The target is 3-isopropylmalate dehydratase from a Verrucomicrobiales bacterium.

Target sequence: MSRIFEGPVFVVRDNIDTDQIIPAQYLNLVPTIPEEYEKLGSYAMIGLPESLYPARYVAEGEMDSNYPIVVAGRNFGCGSSREHAPISLGSAGCKLVLAESFARIFFRNCVATGELYPCDLTERLCEVLKTGDEVRVDLDPGIVQVKATGAEYAIKPLGEVRPVIDAGGLFNFARESGMIAK

Starting nanobody binder, numbered sequentially: QVKLEESGGGSVQTGGSLRLTCAASGRTDGIYITGWFRQAPGKEREFVSGIFRSGLITGYADSVKGRFTISRDNAKNTVDLQMNSLKPEDTAIYYCAAVRLEDLGDELGVFKYWGQGTQVTVSS

Predicted complex (target, then binder):
């Protein structure tokens, strides 16, 4: 089944670490408590340095973002292991991150939690797009289309982890499939 | 390699309680997620509950939510399933299962390591 996502992008560059995505002071919030899950979303990306990223991902006073799509450079989600990082983004309304590469631990946290699709790009879109640009992403066949120009860029297939994210994470996948690894 | 051993199974009457323990040994420092599954006679194995290594994220099957509680003790490398208000429908072999972090992105993201199971029988 094809997955289509549309909207404005929020653009960041290289080495966006887990402190920039969700600062350590918010890690005492419990994601399974609905109010605390919402609070995590309101703090998504609040650790970004204002001098480099003057636009906020979640506007002051809001509980979620206007940006369903994040575009990044290399090594998105680096730093400490934090399931709160994809959770804060997902709670804020992020549907997918398009990045040149992901830190391995962040990618795996996305799969396990099912909060968003971590999509690898073949090109450096963080230098092509600006925050606010409108795109259409089709995960099948893996294309990002810039609405203003019609330009298309490939994204790499998610492969065997795609069904886990589609199900909404590992626990939902286990509930639906009864999957047992060998 | 990770070795998982279940204990705490047994027989109990309807309304009773049991506590299952999953003890992990071997390369336990990489265990990322631990889950409980069960298989009743003549039925497919089904997910019961799961917990992340952090202890902050848990999941439950709808049929056990509110009655079962999963918890973990990282110092002991154990994960417990407290089963309250047991019903005859909870009768099954209960299996502990685990995912190592390093294994999650290499395969279908399914539980790779399994215990041998422990029997839970709930009588009327």
């Amino acid at each position: 089944m094809s997955r289509i996502f549309e909207g404005p992008v929020f653009v960041v560059r290289d080495n966006i670490d887990t402190d920039q995505i969700i600062p350590a002071q918010y890690l005492n919030l419990v994601p399974t408590i609905p109010e605390e899950y919402e609070k995590l979303g309101s703090y998504a990306m609040i650790g970004l340095p204002e001098s480099l990223y003057p636009a906020r991902y979640v506007a002051e006073g809001e509980m979620d973002s206007n940006y369903p799509i994040v575009v990044a450079g290399r090594n998105f989600g680096c730093g400490s292991s934090r399931e709160h990082a994809p959770i804060s983004l997902g709670s804020a309304g992020c549907k997918l991150v398009l990045a040149e590469s992901f830190a391995r631990i962040f990618f795996r946290n996305c799969v396990a939690t099912g909060e968003l699709y971590p999509c690898d790009l073949t090109e450096r879109l963080c230098e092509v797009l600006k925050t606010g640009d409108e795109v259409r992403v089709d995960l099948d066949p893996g294309i990002v289309q810039v609405k203003a120009t019609g330009a298309e860029y490939a994204i790499k297939p998610l492969g065997e982890v795609r069904p886990v994210i589609d199900a909404g994470g590992l626990f939902n996948f286990a509930r639906e499939s009864g999957m047992i690894a060998k | 390699q990770v070795k998982l051993e279940e204990s705490g199974g047994g027989s109990v009457q309807t309304g009773g309680s049991l506590r299952l323990t999953c003890a992990a040994s071997g390369r336990t420092d990489g265990i990322y997620i631990t889950g409980w599954f069960r298989q009743a006679p003549g039925k497919e194995r089904e997910f019961v509950s799961g917990i992340f290594r952090s202890g902050l994220i848990t999941g439950y099957a709808d049929s056990v939510k509110g009655r079962f509680t999963i918890s973990r003790d990282n110092a002991k490398n154990t994960v417990d399933l407290q089963m309250n208000s047991l019903k005859p429908e909870d009768t099954a072999i209960y299996y502990c299962a685990a995912v190592r972090l390093e294994d999650l992105g290499d395969e279908l993201g399914v539980f790779k390591y399994w215990g041998q199971g422990t029997q839970v029988t709930v009588s009327s």

Every structure and binding outcome here is a computational prediction, not a measurement.

Q: What does F52H/L56F, in the binder's CDR2, do to the starting design?

A: It is predicted to impair binding. H52 gains a hydrogen bond to target E83 but loses phenylalanine's contacts with target A112 and T113, while binder S54 loses its own bond to E83. F56 settles against target V30, apparently without compensating. The starting design remains the current lead.

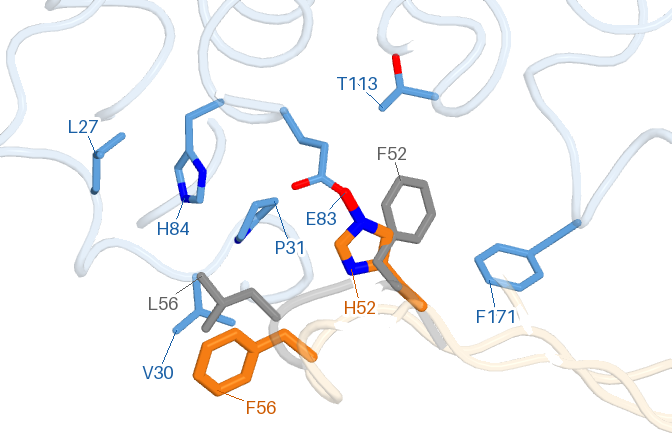
F52H/L56F, with old side chains gray, new ones orange, and target residues including V30, E83, T113 and F171 blue. Only one of the repeated predictions is pictured each time, with dashes for its possible hydrogen bonds; only those that persist from model to model count as bonds in the text.

Q: What if two glycines gain side chains, through G59T/G105Q in CDR2 and CDR3?

A: Predicted affinity is far lower. G59 lay just within reach of target F171, and G105 of target R108 and V161. The variant cannot be placed reliably, so contacts cannot explain the loss; crowding or backbone strain is possible.

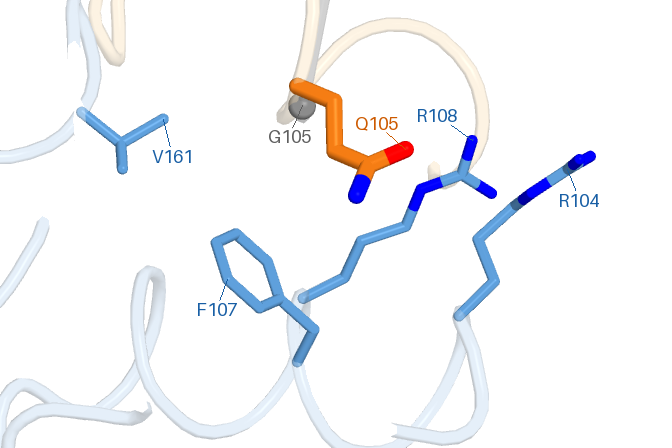
G105Q with target R104, F107, R108 and V161.

Q: How does I33M/K112V, in CDR1 and CDR3, fare?

A: It is predicted to improve binding and becomes the current lead. M33 keeps isoleucine's contacts with target L170 and F171 and also reaches M179. V112, replacing a lysine that only grazed target K182, meets M179 too. The binder shifts, and its D103 forms a salt bridge with target R104. Better coverage of a hydrophobic patch may explain the gain, though neither mutation can be credited alone.

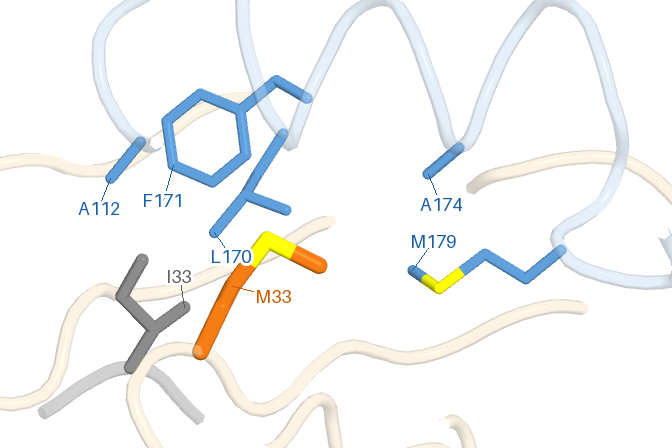
I33M with target L170, F171, A174 and M179.

Q: What follows from M33T/T58N, in CDR1 and CDR2?

A: This variant is expected to be a much weaker binder. The shorter T33 retains target L170 and F171 but misses M179, while binder position 58 stays peripheral. The pose moves, and binder D103 loses its salt bridges to target R104 and R108, so both hydrophobic and charged losses may contribute.

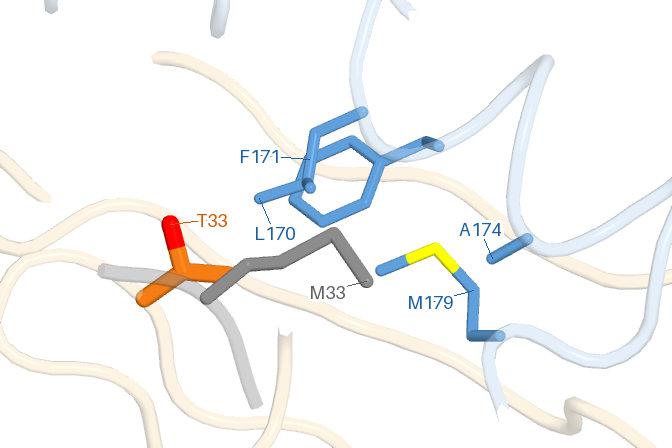
M33T with target L170, F171, A174 and M179.

Q: And G50Q/L108G, in CDR2 and CDR3?

A: The pair is predicted to diminish binding sharply. L108 rested against target F107, R108 and V161, and glycine has no side chain to fill that space. Glutamine might also crowd target F171, which G50 brushed. No dependable pose emerges to distinguish these possibilities.

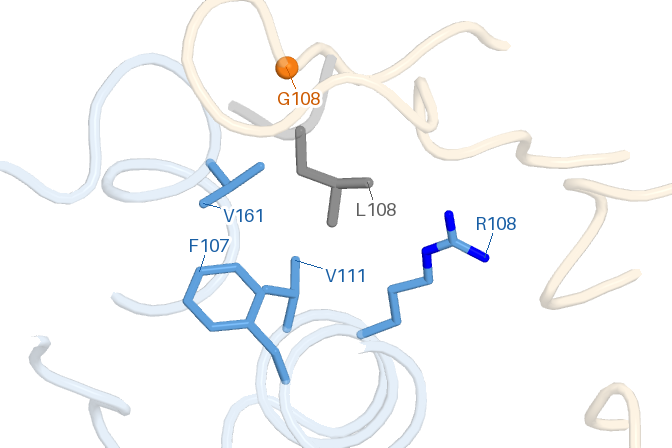
L108G with target F107, R108, V111 and V161.

Q: What is the effect of Y32Q/M33I in CDR1?

A: It is predicted to be harmful. Y32 lay against target R108 and A112 and hydrogen-bonded to N109, whereas Q32 finds no lasting partner here. Restoring I33 gives up target M179, and as the binder shifts, its F52 loses target L170. Either mutation could be responsible.

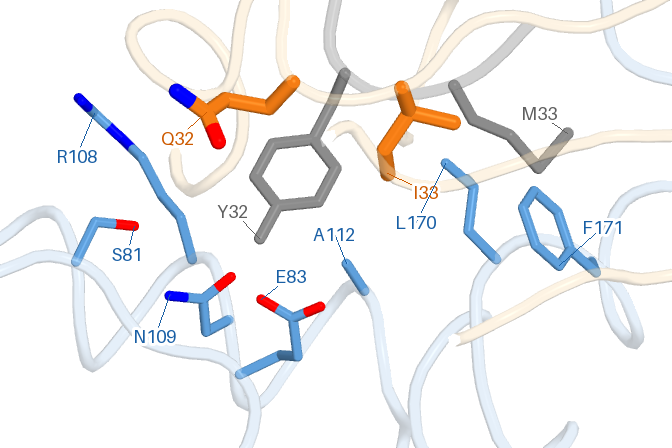
Y32Q/M33I with target R108, N109, A112, L170 and F171.

Q: How does G109L, alone in CDR3, compare with the current lead?

A: Its predicted affinity is lower. Glycine only skimmed target E160, while leucine reaches target V111 and L170. But the pose changes, separating binder F52, I57 and D103 from target L170, F171 and R104, respectively. Accommodating the leucine seems to cost more than its contacts return.

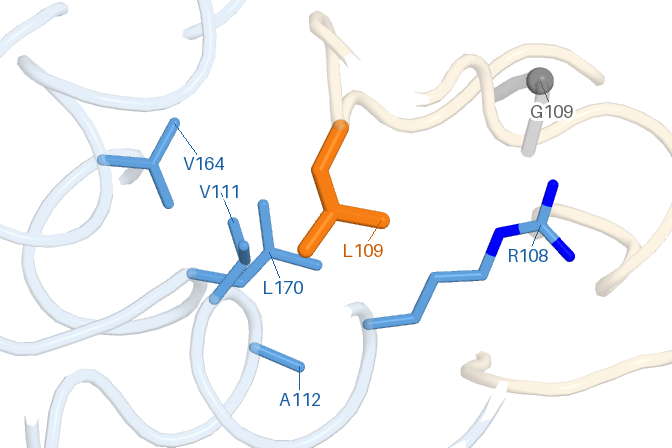
G109L, with the old binder overlaid on the new pose, near target V111, V164 and L170.

Q: What does I57H/E107R do in CDR2 and CDR3?

A: It is predicted to impair binding, though with some doubt. R107 forms a salt bridge with target E160, where glutamate had no steady partner. However, H57 keeps only target F171 from isoleucine's contacts with P31, E83 and F171. The lost packing may outweigh the new charge pair.

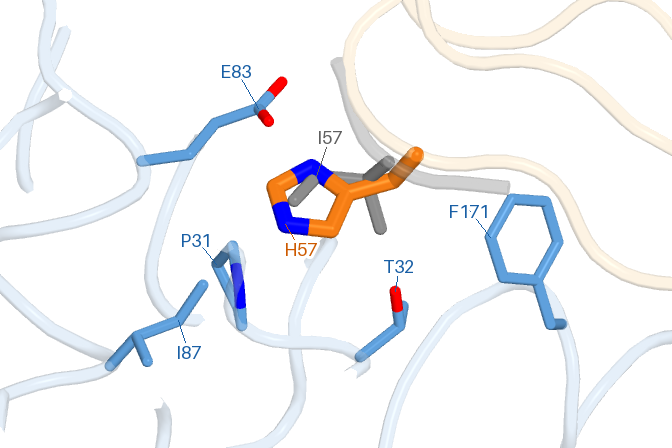
I57H with target P31, E83, I87 and F171.

Q: What about E102D/L104I, two conservative mutations in CDR3?

A: Together they are predicted to boost binding, and both join the current lead. Neither old residue held a steady contact, and D102 and I104 merely graze target R108 and E160, respectively. Binder L101 gains a backbone hydrogen bond to target R108. The direct contacts explain little, but the loop may sit more favorably.

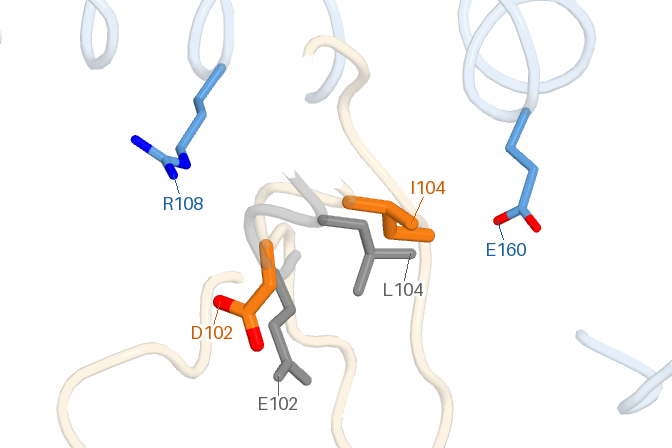
E102D/L104I with target R108 and E160.

Q: What happens when V110L lengthens a CDR3 side chain?

A: Predicted affinity is higher, and the mutation is carried forward. Valine touched target V161 and made a backbone hydrogen bond to E160; leucine instead reaches target F173, whose ring plausibly suits a longer nonpolar side chain. Binder F47 and L108 gain contacts with target F171 and V111, respectively, and binder Y60 gains a backbone hydrogen bond to target R175. Binder M33 loses target M179, so that contact appears dispensable here.

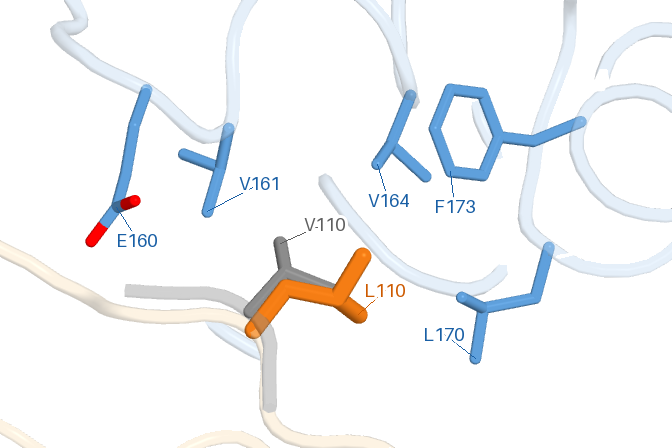
V110L with target E160, V161 and F173.

Q: Does putting a negative charge in CDR1 with Y32D matter?

A: It is predicted to be harmless but no improvement, so the current lead keeps Y32. Aspartate trades tyrosine's contacts with target N109 and A112 for a salt bridge to target R108. Binder D103 meanwhile loses its bridge to that arginine, and binder R53 comes close to its like charge. Gains and losses seem to cancel.

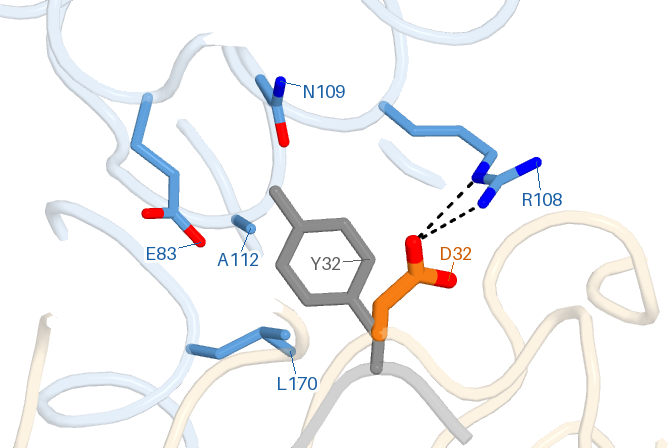
Y32D with target R108, N109 and A112.

Q: How does the CDR2 mutation S54R turn out?

A: The result is expected to be a weaker binder. Serine hydrogen-bonded to target E83. Although arginine could in principle pair with that acid, it bonds to the backbone of target S81 instead, suggesting that a short donor fits the spacing better.

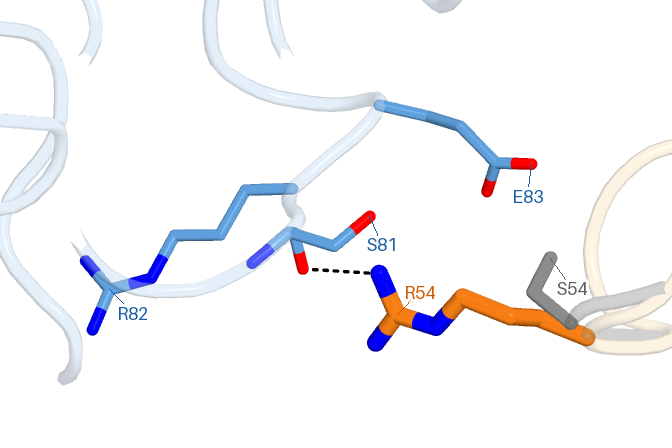
S54R with target S81, R82 and E83.

Q: What comes of Y32Q/V99I, in CDR1 and CDR3?

A: Predicted affinity is about the same, and the current lead stands. This time Q32 preserves the hydrogen bond to target N109 and touches A112 and L170, though it lacks tyrosine's contact with R108. I99 meets target L170 and M179 just as valine did. The earlier loss with Y32Q/M33I may therefore reflect M33I or the different background.

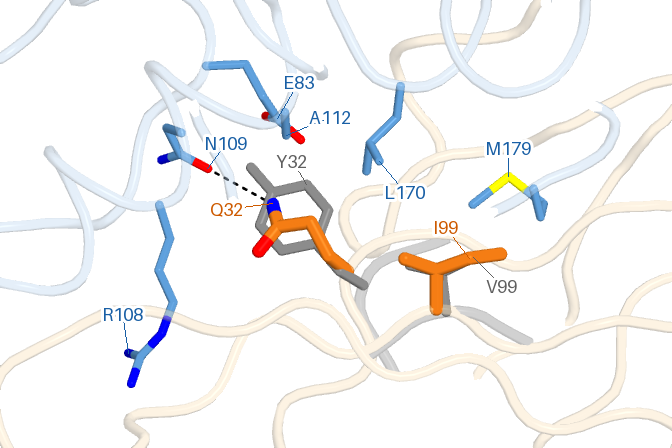
Y32Q/V99I with target N109, A112, L170 and M179.

Q: How does CDR3 respond to I104F/L108P?

A: The mutations are predicted to diminish binding. Binder position 104 stays marginal, now brushing target R104. P108 retains target F107 and V161 but loses leucine's contacts with target R108 and V111. Reduced coverage of that helix, or proline's backbone constraint, may be the cause, although this trial does not isolate L108P.

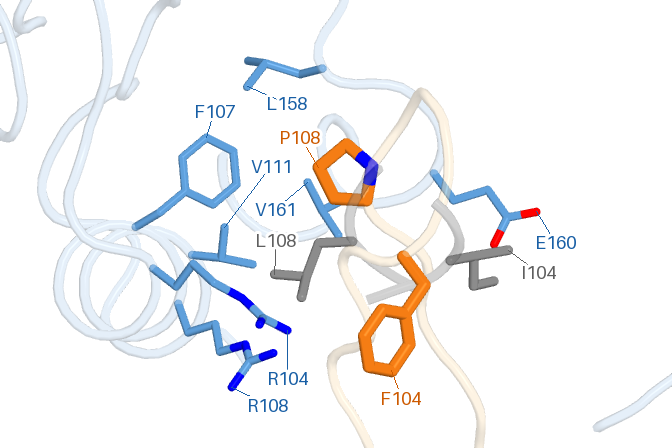
I104F/L108P with target R104, F107, R108, V111 and V161.

Q: Where does I57P/V99I, in CDR2 and CDR3, leave the design?

A: It is expected to be a far weaker binder. P57 gives up isoleucine's contacts with target P31, E83 and F171 and scarcely reaches T32. I99 keeps target L170 and exchanges M179 for F171, while binder Y60 loses its backbone bond to target R175. Because V99I was tolerated alongside Y32Q, proline is the likelier cause, perhaps by distorting CDR2.

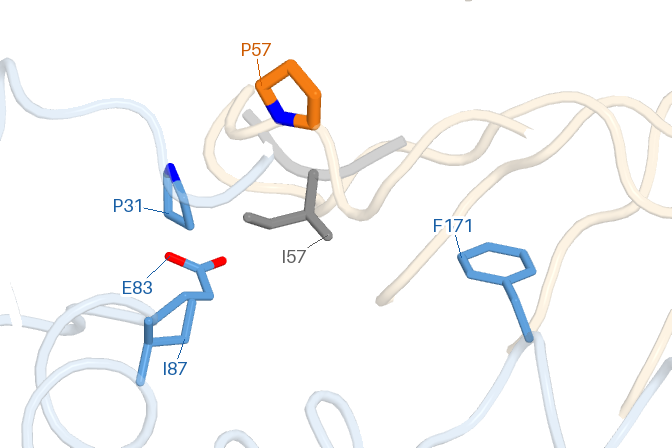
I57P with target P31, E83, I87 and F171.

The best design carries I33M/E102D/L104I/V110L/K112V. Its predicted affinity is far higher than the starting design's, and its interface is modelled with confidence.

Final sequence: QVKLEESGGGSVQTGGSLRLTCAASGRTDGIYMTGWFRQAPGKEREFVSGIFRSGLITGYADSVKGRFTISRDNAKNTVDLQMNSLKPEDTAIYYCAAVRLDDIGDELGLFVYWGQGTQVTVSS

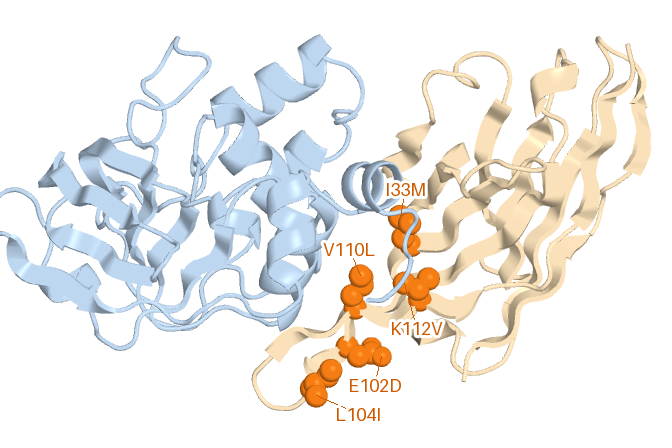
The final complex, with the target pale blue, the binder pale orange, and side chains that differ from the start as orange spheres.

The predictions favor a binder that covers the target's hydrophobic patch of L170, F171, F173, A174 and M179 with nonpolar side chains. Binder M33, V99, L110 and V112 do this alongside the aromatic F37, F47, F52 and W114, and leucine at 110 is the one improvement isolated by a single mutation. Along the target helix bearing R104 and R108, the favored binder has a leucine at 108 for packing, an acidic D103 for both arginines, and a backbone hydrogen bond from L101. Near target E83, it has a short hydrogen-bond donor at 54 and a branched nonpolar residue at 57. Binder position 32 appears more permissive: tyrosine bonds to target N109, but aspartate is tolerated, as is glutamine in one setting.

The predictions disfavor arginine at binder position 54 and leucine in place of G109. With less certainty, because these mutations came in pairs, they also argue against enlarging binder G50, G59 or G105, shortening M33, placing histidine at 52 or 57, and placing proline at 57 or either proline or glycine at 108. A new salt bridge or hydrophobic contact is not enough in itself, and has to be weighed against the contacts it displaces.